Side-chain changes in a minibinder against an HPt domain

The site on the HPt domain-containing protein from Nitrogeniibacter mangrovi posed a problem of fit on a largely apolar, helical surface. Bulky target side chains such as W31, L39, L79 and L90 shared it with glycines G76 and G80, which offered only backbone, and with charged residues such as R77, R87 and E91. A binder had to cover this uneven surface without crowding it or burying unpaired charges.

Target sequence: MNLETLEALGDASVPRLEDDSEAERQALARWLHSTKGALASVGLQALAKAIEEAERDVSDGAVPAPRVNDTVEAIGRRLGPAVAELRRYLETPVCSG

Starting binder, an 80-residue helical protein: SPEIARRLVAELERKFEENPNLGQKVFNEVARRARRGEGLSQEELLEIIERVFAEEGIDMAEVLAELRELLRRAEAAAAQ

Backbone model:
Amino acid sequence: MNLETLEALGDASVPRLEDDSEAERQALARWLHSTKGALASVGLQALAKAIEEAERDVSDGAVPAPRVNDTVEAIGRRLGPAVAELRRYLETPVCSG
Amino acid sequence: SPEIARRLVAELERKFEENPNLGQKVFNEVARRARRGEGLSQEELLEIIERVFAEEGIDMAEVLAELRELLRRAEAAAAQ
């Protein structure tokens, strides 16, 4: 599986490890890394942390593919609770007054 | 106001909790943009959420409009 294939199919679902190859794991790790950065930049730090943990699992060959896939799938379901962190940006006192 | 922001975010969080597939759909769109090397702003995140809710027939337009206004004001204050 390559990045272009993932992009073409990714509109509907999160990538999964099908063959559990080194190439698939590397592609998933890059995908997670990019997504972590995007979520951190908008202030969803708890979700970015969960993605960082998933990155470690993907990179650890001892973690089996079904477990990795479950972890990545569960991240999306965590988005709702994570949006509570936006309060910090909306509640932060303004500098001017 | 902090109270208004807290209430609006809580309402949004509740809708995600009631509809678990919404979080997945928002996450997928964020991930898609990240794969393209595109930056993501908080305003764009709220636009994605707004679009996903509309697609699923969940009426949160007023809540999301208020959150976007609060975010715009916070960003303007931070730029000073």
């Amino acid at each position: 599986m390559n990045l272009e294939t993932l992009e073409a199919l990714g509109d509907a679902s999160v990538p999964r490890l099908e063959d559990d190859s080194e190439a698939e794991r590397q592609a998933l790790a890059r995908w997670l890394h990019s997504t972590k950065g995007a979520l951190a930049s908008v202030g969803l730090q708890a979700l970015a942390k969960a993605i960082e943990e998933a990155e470690r699992d993907v990179s650890d060959g001892a973690v089996p593919a079904p477990r990795v896939n479950d972890t990545v799938e569960a991240i999306g379901r965590r988005l709702g609770p994570a949006v509570a962190e936006l309060r910090r940006y909306l509640e932060t006192p303004v500098c001017s007054g | 106001s902090p109270e208004i922001a807290r209430r609006l975010v809580a309402e949004l969080e509740r809708k995600f909790e009631e509809n678990p597939n919404l979080g997945q759909k928002v996450f997928n769109e964020v991930a898609r943009r990240a794969r393209r090397g595109e930056g993501l702003s908080q305003e764009e995140l709220l636009e994605i959420i707004e679009r996903v809710f509309a697609e699923e027939g969940i009426d949160m337009a007023e809540v999301l409009a208020e959150l976007r206004e609060l975010l715009r004001r916070a960003e303007a204050a931070a730029a000073q």

All structures and binding outcomes came from computational prediction, and none was measured experimentally. Each design was made from, and compared with, the best one so far, called the reference. Changes always refer to the binder.

Design 1. A31→G + S41→T + L46→F. Binder A31, in helix 2, had rested against target W31 and T35, while loop residue S41 grazed target V42 and L46, in helix 3, grazed target L86. The combination was predicted to strengthen binding and became the reference. F46 now lay against target L86, G31 kept only faint contact, and T41 stayed peripheral. The larger ring may have filled an apolar gap while glycine eased the approach of helix 2, but the effects were not separated.

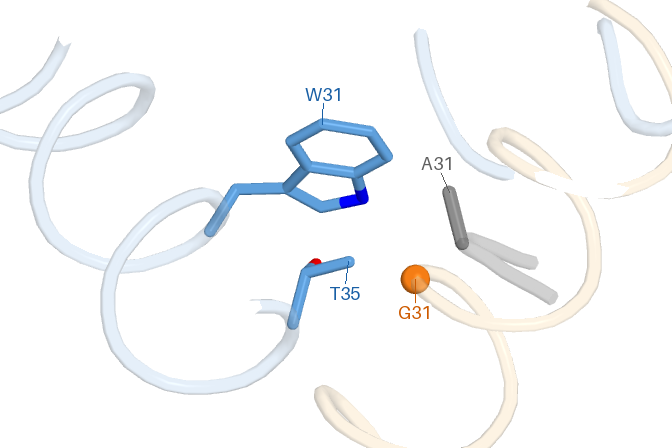
A31→G beside target W31 and T35, with the old side chain in gray, the new one in orange and target residues in blue. In every panel, a dashed line is a polar contact in that particular model; only those that persist from model to model count as bonds in the text.

Design 2. G23→E + K25→Y + N28→V. All three binder residues sat in helix 2 and made only light contact: G23 with target G76 and L79, K25 with target G10, and N28 with the region around target P15 and W31. Predicted binding weakened sharply, and the binder could no longer be placed reliably. One possibility was that glutamate found no room where glycine had faced the target helix.

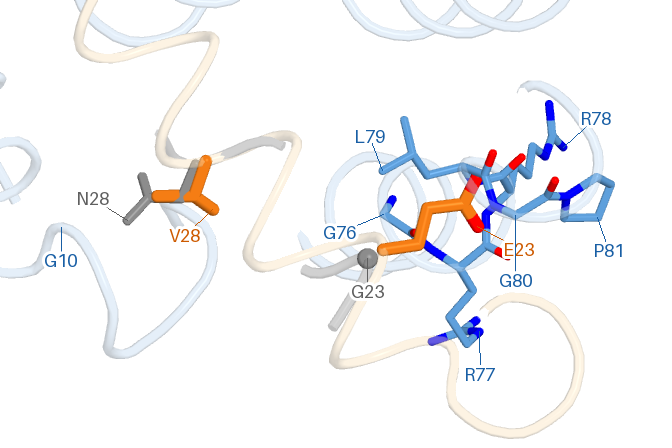
N28→V and G23→E, overlaid on the reference pose, with target G10 and G76 to P81.

Design 3. L40→I + Q42→N + L45→I. Binder L40, in the loop, had contacted target A38 and V42 and made a backbone hydrogen bond to target S41. In helix 3, Q42 hydrogen-bonded to the backbone of target V42, which L45 only brushed. These changes were predicted to weaken binding greatly. I45 gained contact with target V42, but I40 lost it and N42 lost the hydrogen bond. Elsewhere, binder F16 left target L79, and binder R6 formed a salt bridge with target E91. Isoleucine, branched close to the backbone, may have fitted the loop less well than leucine.

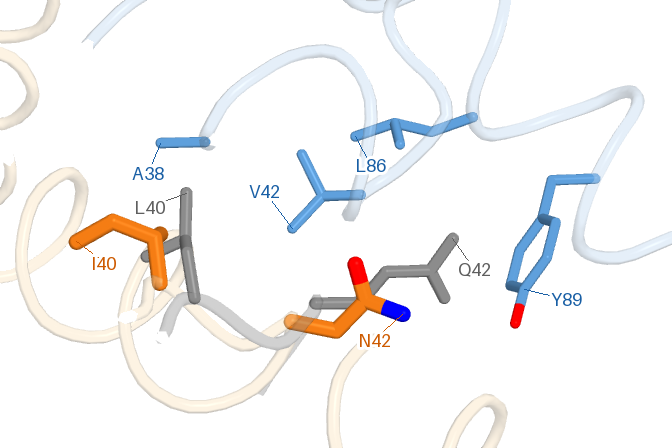
L40→I and Q42→N with target A38, V42, L86 and Y89.

Design 4. N28→W + G31→Y + E55→R. Binder N28 and G31 had both lain just within reach of target W31, whereas E55, in helix 3, had no steady partner. The model predicted much weaker binding and gave no dependable arrangement of the complex. Two large aromatic groups probably exceeded the space beside the target tryptophan.

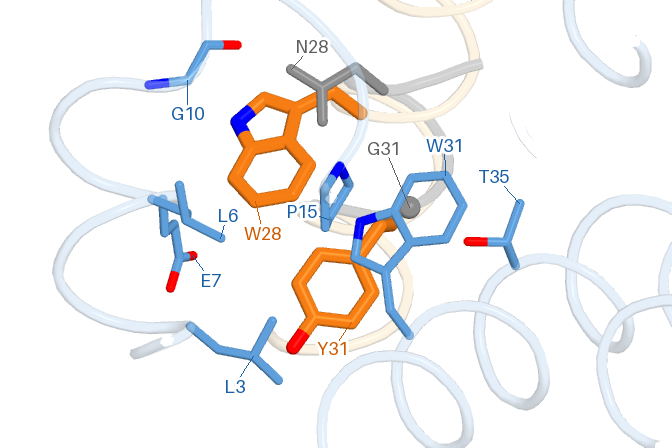
N28→W and G31→Y near target P15, W31 and T35.

Design 5. F27→M + G31→R + A34→R. Binder F27 had occupied a mostly apolar pocket that included target W31, T35, L39, I51 and I75. Further along helix 2, G31 skimmed target W31 and T35, and A34 met target S34. Binding was predicted to weaken severely, with the binder's position left uncertain. Losing the ring and adding long, charged side chains at close quarters were both plausible causes.

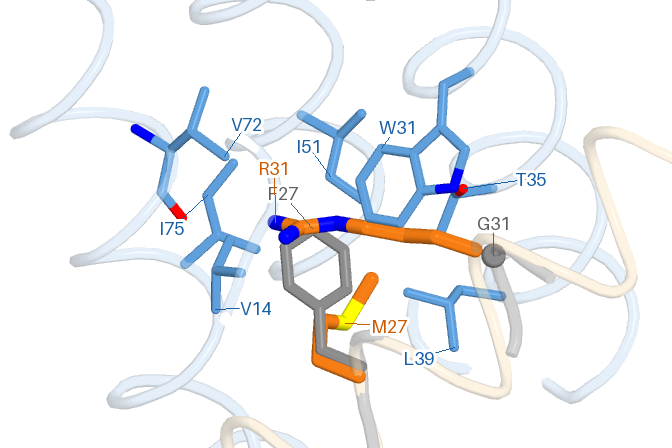
F27→M and G31→R, overlaid on the reference pose, with target W31, T35, L39, I51 and I75.

Design 6. V9→I + Q24→V. Binder V9, in helix 1, had touched target A84 and R87. Q24, in helix 2, lay against target G76 and hydrogen-bonded to the backbone of target E73. This pair was predicted to strengthen binding and was carried forward. I9 contacted target R87 and L90. V24 met target V14, G76 and R77 and made a backbone-to-backbone hydrogen bond with G76, while binder Q42 gained contact with target Y89. Isoleucine probably added apolar burial, and the compact valine may have let the backbones approach.

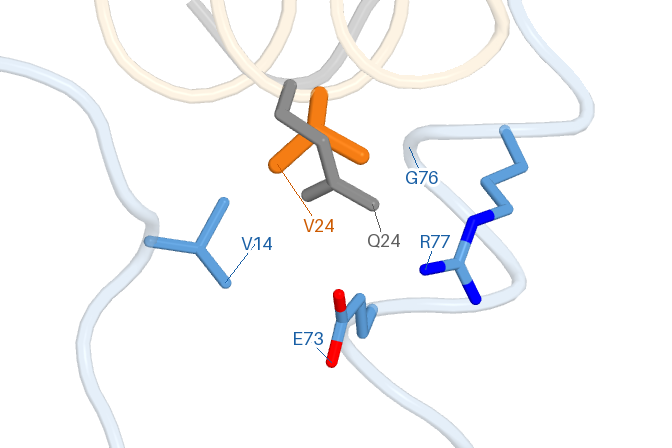
Q24→V with target V14, E73, G76 and R77.

Design 7. V26→I + T41→A + L70→I. Binder V26, in helix 2, had rested on target L79. T41 was marginally in contact with target V42, as was L70, in helix 4, with target L90. Although conservative, the changes were predicted to weaken binding substantially. I26 kept its partner, A41 stayed peripheral, and helix 4 gained contacts with target L86, Y89 and L90. However, binder I9 left target L90, P2 left target E91, and V24 lost its backbone hydrogen bond. The binder may have shifted toward helix 4 at the expense of helices 1 and 2.

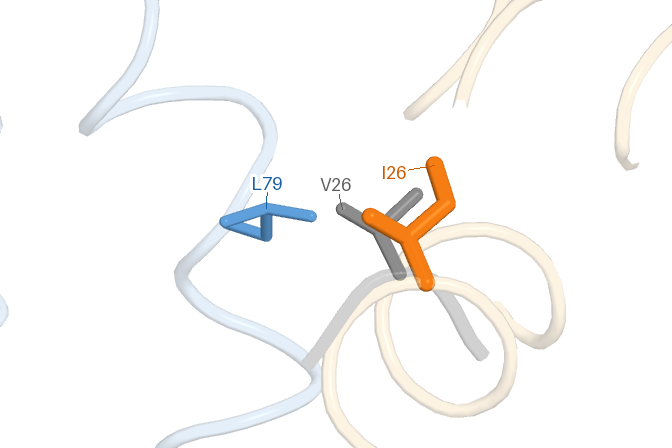
V26→I against target L79.

Design 8. F16→W + F27→W + R35→E. Binder F16, in helix 1, had covered target L79 and G80, and F27 filled the apolar pocket. R35, in helix 2, formed a salt bridge with target E7 and a hydrogen bond to the backbone of target L3. A large weakening of binding was predicted. W16 kept the same partners, and E35 lost both polar bonds. W27 hydrogen-bonded to target T35 and reached L32 but lost L39, while binder V24 separated from target G76 and I9 from target L90. The bulkier indole may have propped the helices apart.

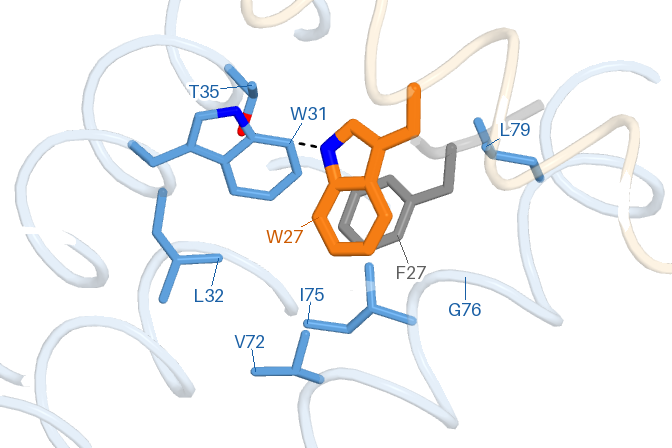
F27→W among target W31, L32, T35, V72, I75, G76 and L79.

Design 9. E13→M + L70→I. Binder E13, in helix 1, had touched target A84, and L70 had only grazed target L90. Predicted binding was weaker than for the reference. M13 still met target A84, and I70 lay more closely against target L90. The contacts did not explain the decline.

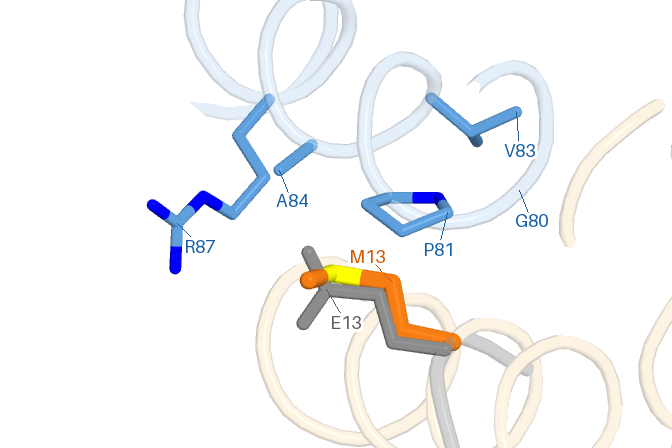
E13→M with target G80, P81, V83, A84 and R87.

Design 10. N21→E + R35→A + Q42→T. Binder N21, in helix 2, had lain at the edge of target R77. R35 was bonded to target L3 and E7, and Q42 hydrogen-bonded to the backbone of target V42 and touched target Y89. The set was predicted to strengthen binding, making it the new reference. E21 formed a salt bridge with target R77, while A35 and T42 gave up the earlier bonds and retained only glancing contacts. The new charge pair was the likeliest gain, and the lost bonds appeared dispensable in this setting.

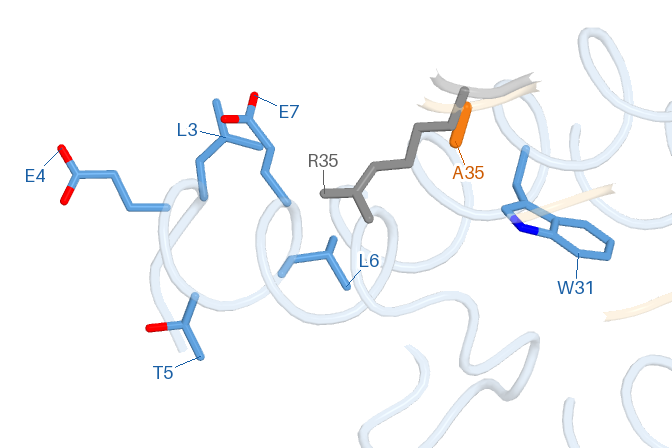
R35→A near target L3, E7 and W31.

Design 11. G23→K + A35→R + L40→I. Binder G23 had faced target G76 and L79, A35 had skimmed target W31 and S34, and L40 had held the loop against target A38, S41 and V42. The changes were predicted to weaken binding markedly, and no reliable complex emerged. Earlier designs with R35 or I40 had kept a defined pose, which pointed to lysine crowding position 23.

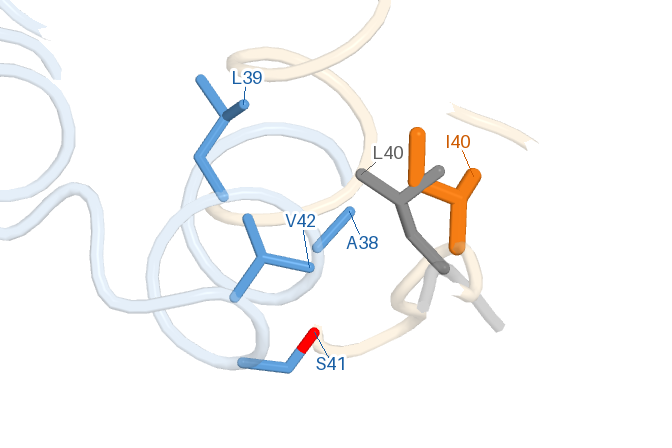
L40→I, overlaid on the reference pose, with target A38, L39, S41 and V42.

Design 12. I9→L + A34→S + T42→S. In the reference, binder I9 spanned target V83, R87 and L90, A34 met target S34, and T42 brushed target V42. The prediction was for weaker binding. Both serines kept the existing contacts, but L9 no longer reached target V83. Leucine's different branching may have suited this patch less well.

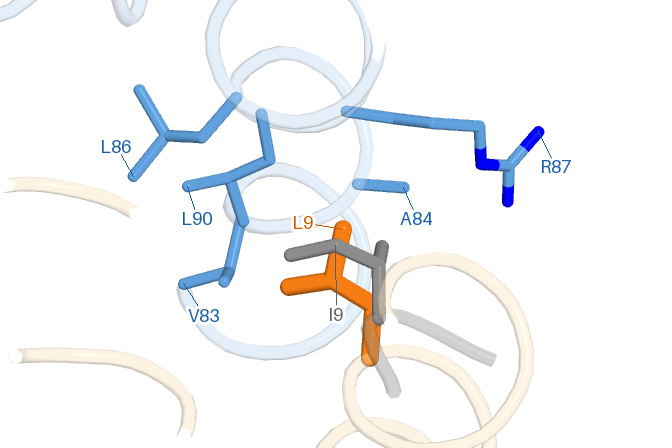
I9→L with target V83, A84, L86, R87 and L90.

Design 13. I9→F + L40→D + F46→Y. Binder I9 had contacted target V83, R87 and L90, L40 had covered target A38 and V42, and F46 had lain on target L86. Together, the changes were predicted to weaken binding considerably. F9 traded target V83 for L86, Y46 added target V83, and binder P2 and R6 lost their contacts. D40 lost both target V42 and the backbone hydrogen bond to target S41. A carboxylate on this apolar patch was probably costly, and the ring at position 9 may have lifted helix 1.

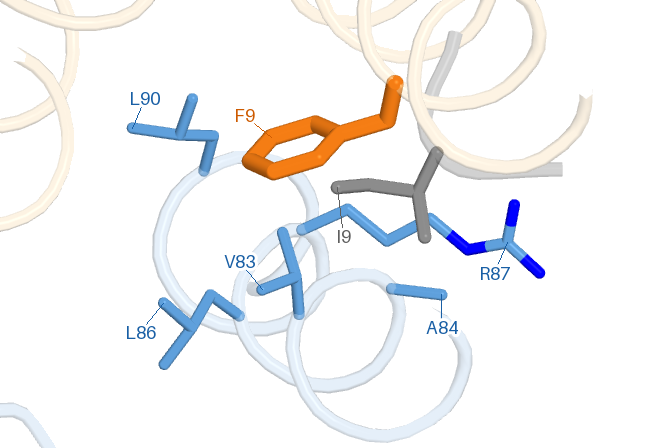
I9→F with target V83, A84, L86, R87 and L90.

Design 14. F27→I + R73→Y. Binder F27 had reached target W31, T35, L39, I51, I75 and G76, while R73, in helix 4, had no steady contact. Predicted binding fell steeply. I27 retained only target L39 and G76, and Y73 remained unengaged. Binder E21 lost its salt bridge and V24 its backbone hydrogen bond, although E13 gained contact with target G80. Isoleucine probably left the pocket underfilled and unsettled the neighboring bonds.

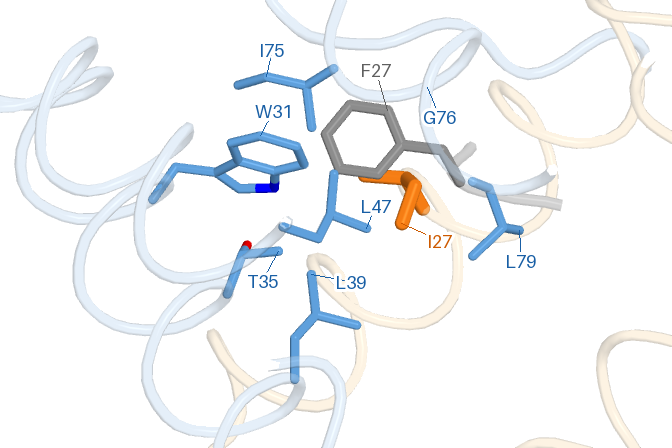
F27→I with target W31, T35, L39, I75, G76 and L79.

Design 15. G23→F + G31→R. These binder glycines had lightly touched target G76 and L79, and target W31 and T35, respectively. Replacing both was predicted to weaken binding drastically, leaving the pose unresolved. As with the earlier large residues at either position, lack of room was the likely cause.

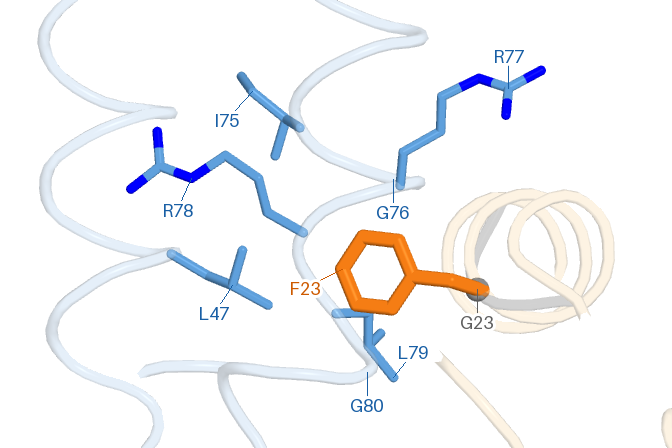
G23→F, overlaid on the reference pose, with target I75 to G80.

Design 16. I9→L + V24→F + R32→E. Binder I9 had spanned target V83, R87 and L90, and V24 had contacted target R77 and hydrogen-bonded to G76. R32, in helix 2, grazed target A12 and W31. This design was predicted to weaken binding. L9 exchanged target V83 for L86, and E32 remained marginal. F24 added target V14 and E73, but its backbone hydrogen bond and the salt bridge of binder E21 disappeared. The added surface apparently did not offset these losses.

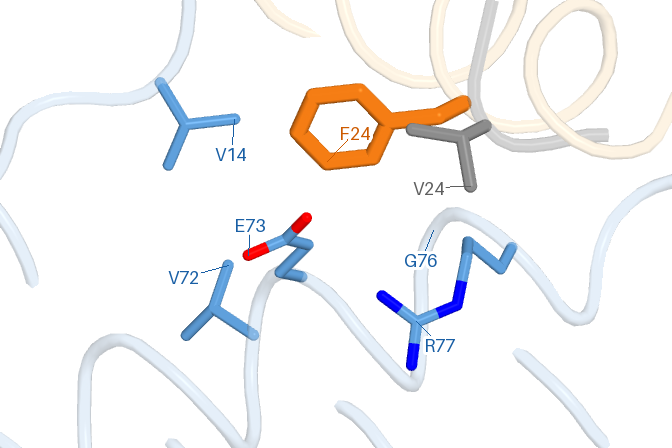
V24→F with target V14, V72, E73, G76 and R77.

Design 17. G31→R + L71→A. Binder G31 had sat beside target W31 and T35, and L71, in helix 4, had rested on target L90. Much weaker binding was predicted, without a trustworthy pose. Every design with arginine at position 31 had behaved this way, suggesting crowding, though shortening L71 may also have contributed.

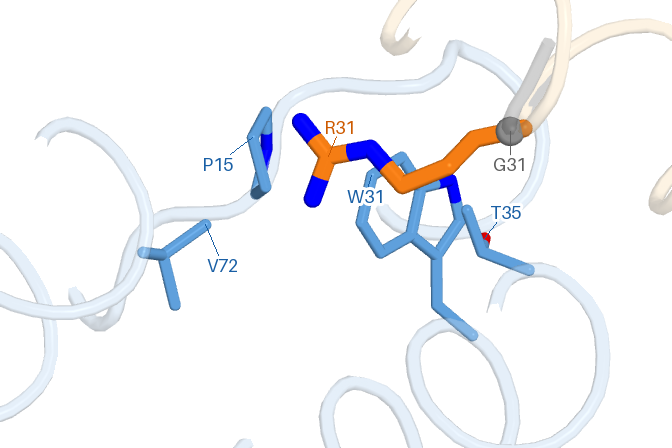
G31→R, overlaid on the reference pose, with target P15, W31, T35 and V72.

Design 10 was the best overall, with a confidently modelled interface and far stronger predicted binding than the start. It carried V9→I + N21→E + Q24→V + A31→G + R35→A + S41→T + Q42→T + L46→F.

Final sequence: SPEIARRLIAELERKFEENPELGVKVFNEVGRRAARGEGLTTEELFEIIERVFAEEGIDMAEVLAELRELLRRAEAAAAQ

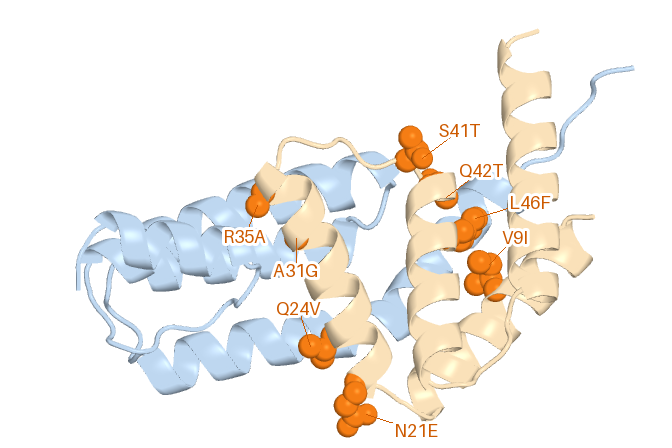
The final complex, with the target in pale blue, the binder in pale orange and side chains that differ from the start as orange spheres.

Because changes were always made in groups, preferences at single positions remained inferences. The predictions favored a closely seated helix 2, with binder F27 in the pocket formed by target W31, T35, L39, I51 and I75, and glycines at binder positions 23 and 31. Binder V24 allowed a backbone hydrogen bond to target G76, and E21 complemented target R77. Apolar binder side chains carried most of the remainder: I9 on target V83, R87 and L90, F16 and V26 on target L79, L40 on target A38 and V42, F46 on target L86, and L71 on target L90.

The predictions disfavored designs with large side chains at binder positions 23 or 31, methionine, tryptophan or isoleucine at 27, leucine or phenylalanine at 9, and isoleucine or aspartate at 40. Extra contacts did not help when they came at the cost of the backbone hydrogen bond to target G76 or the salt bridge to target R77.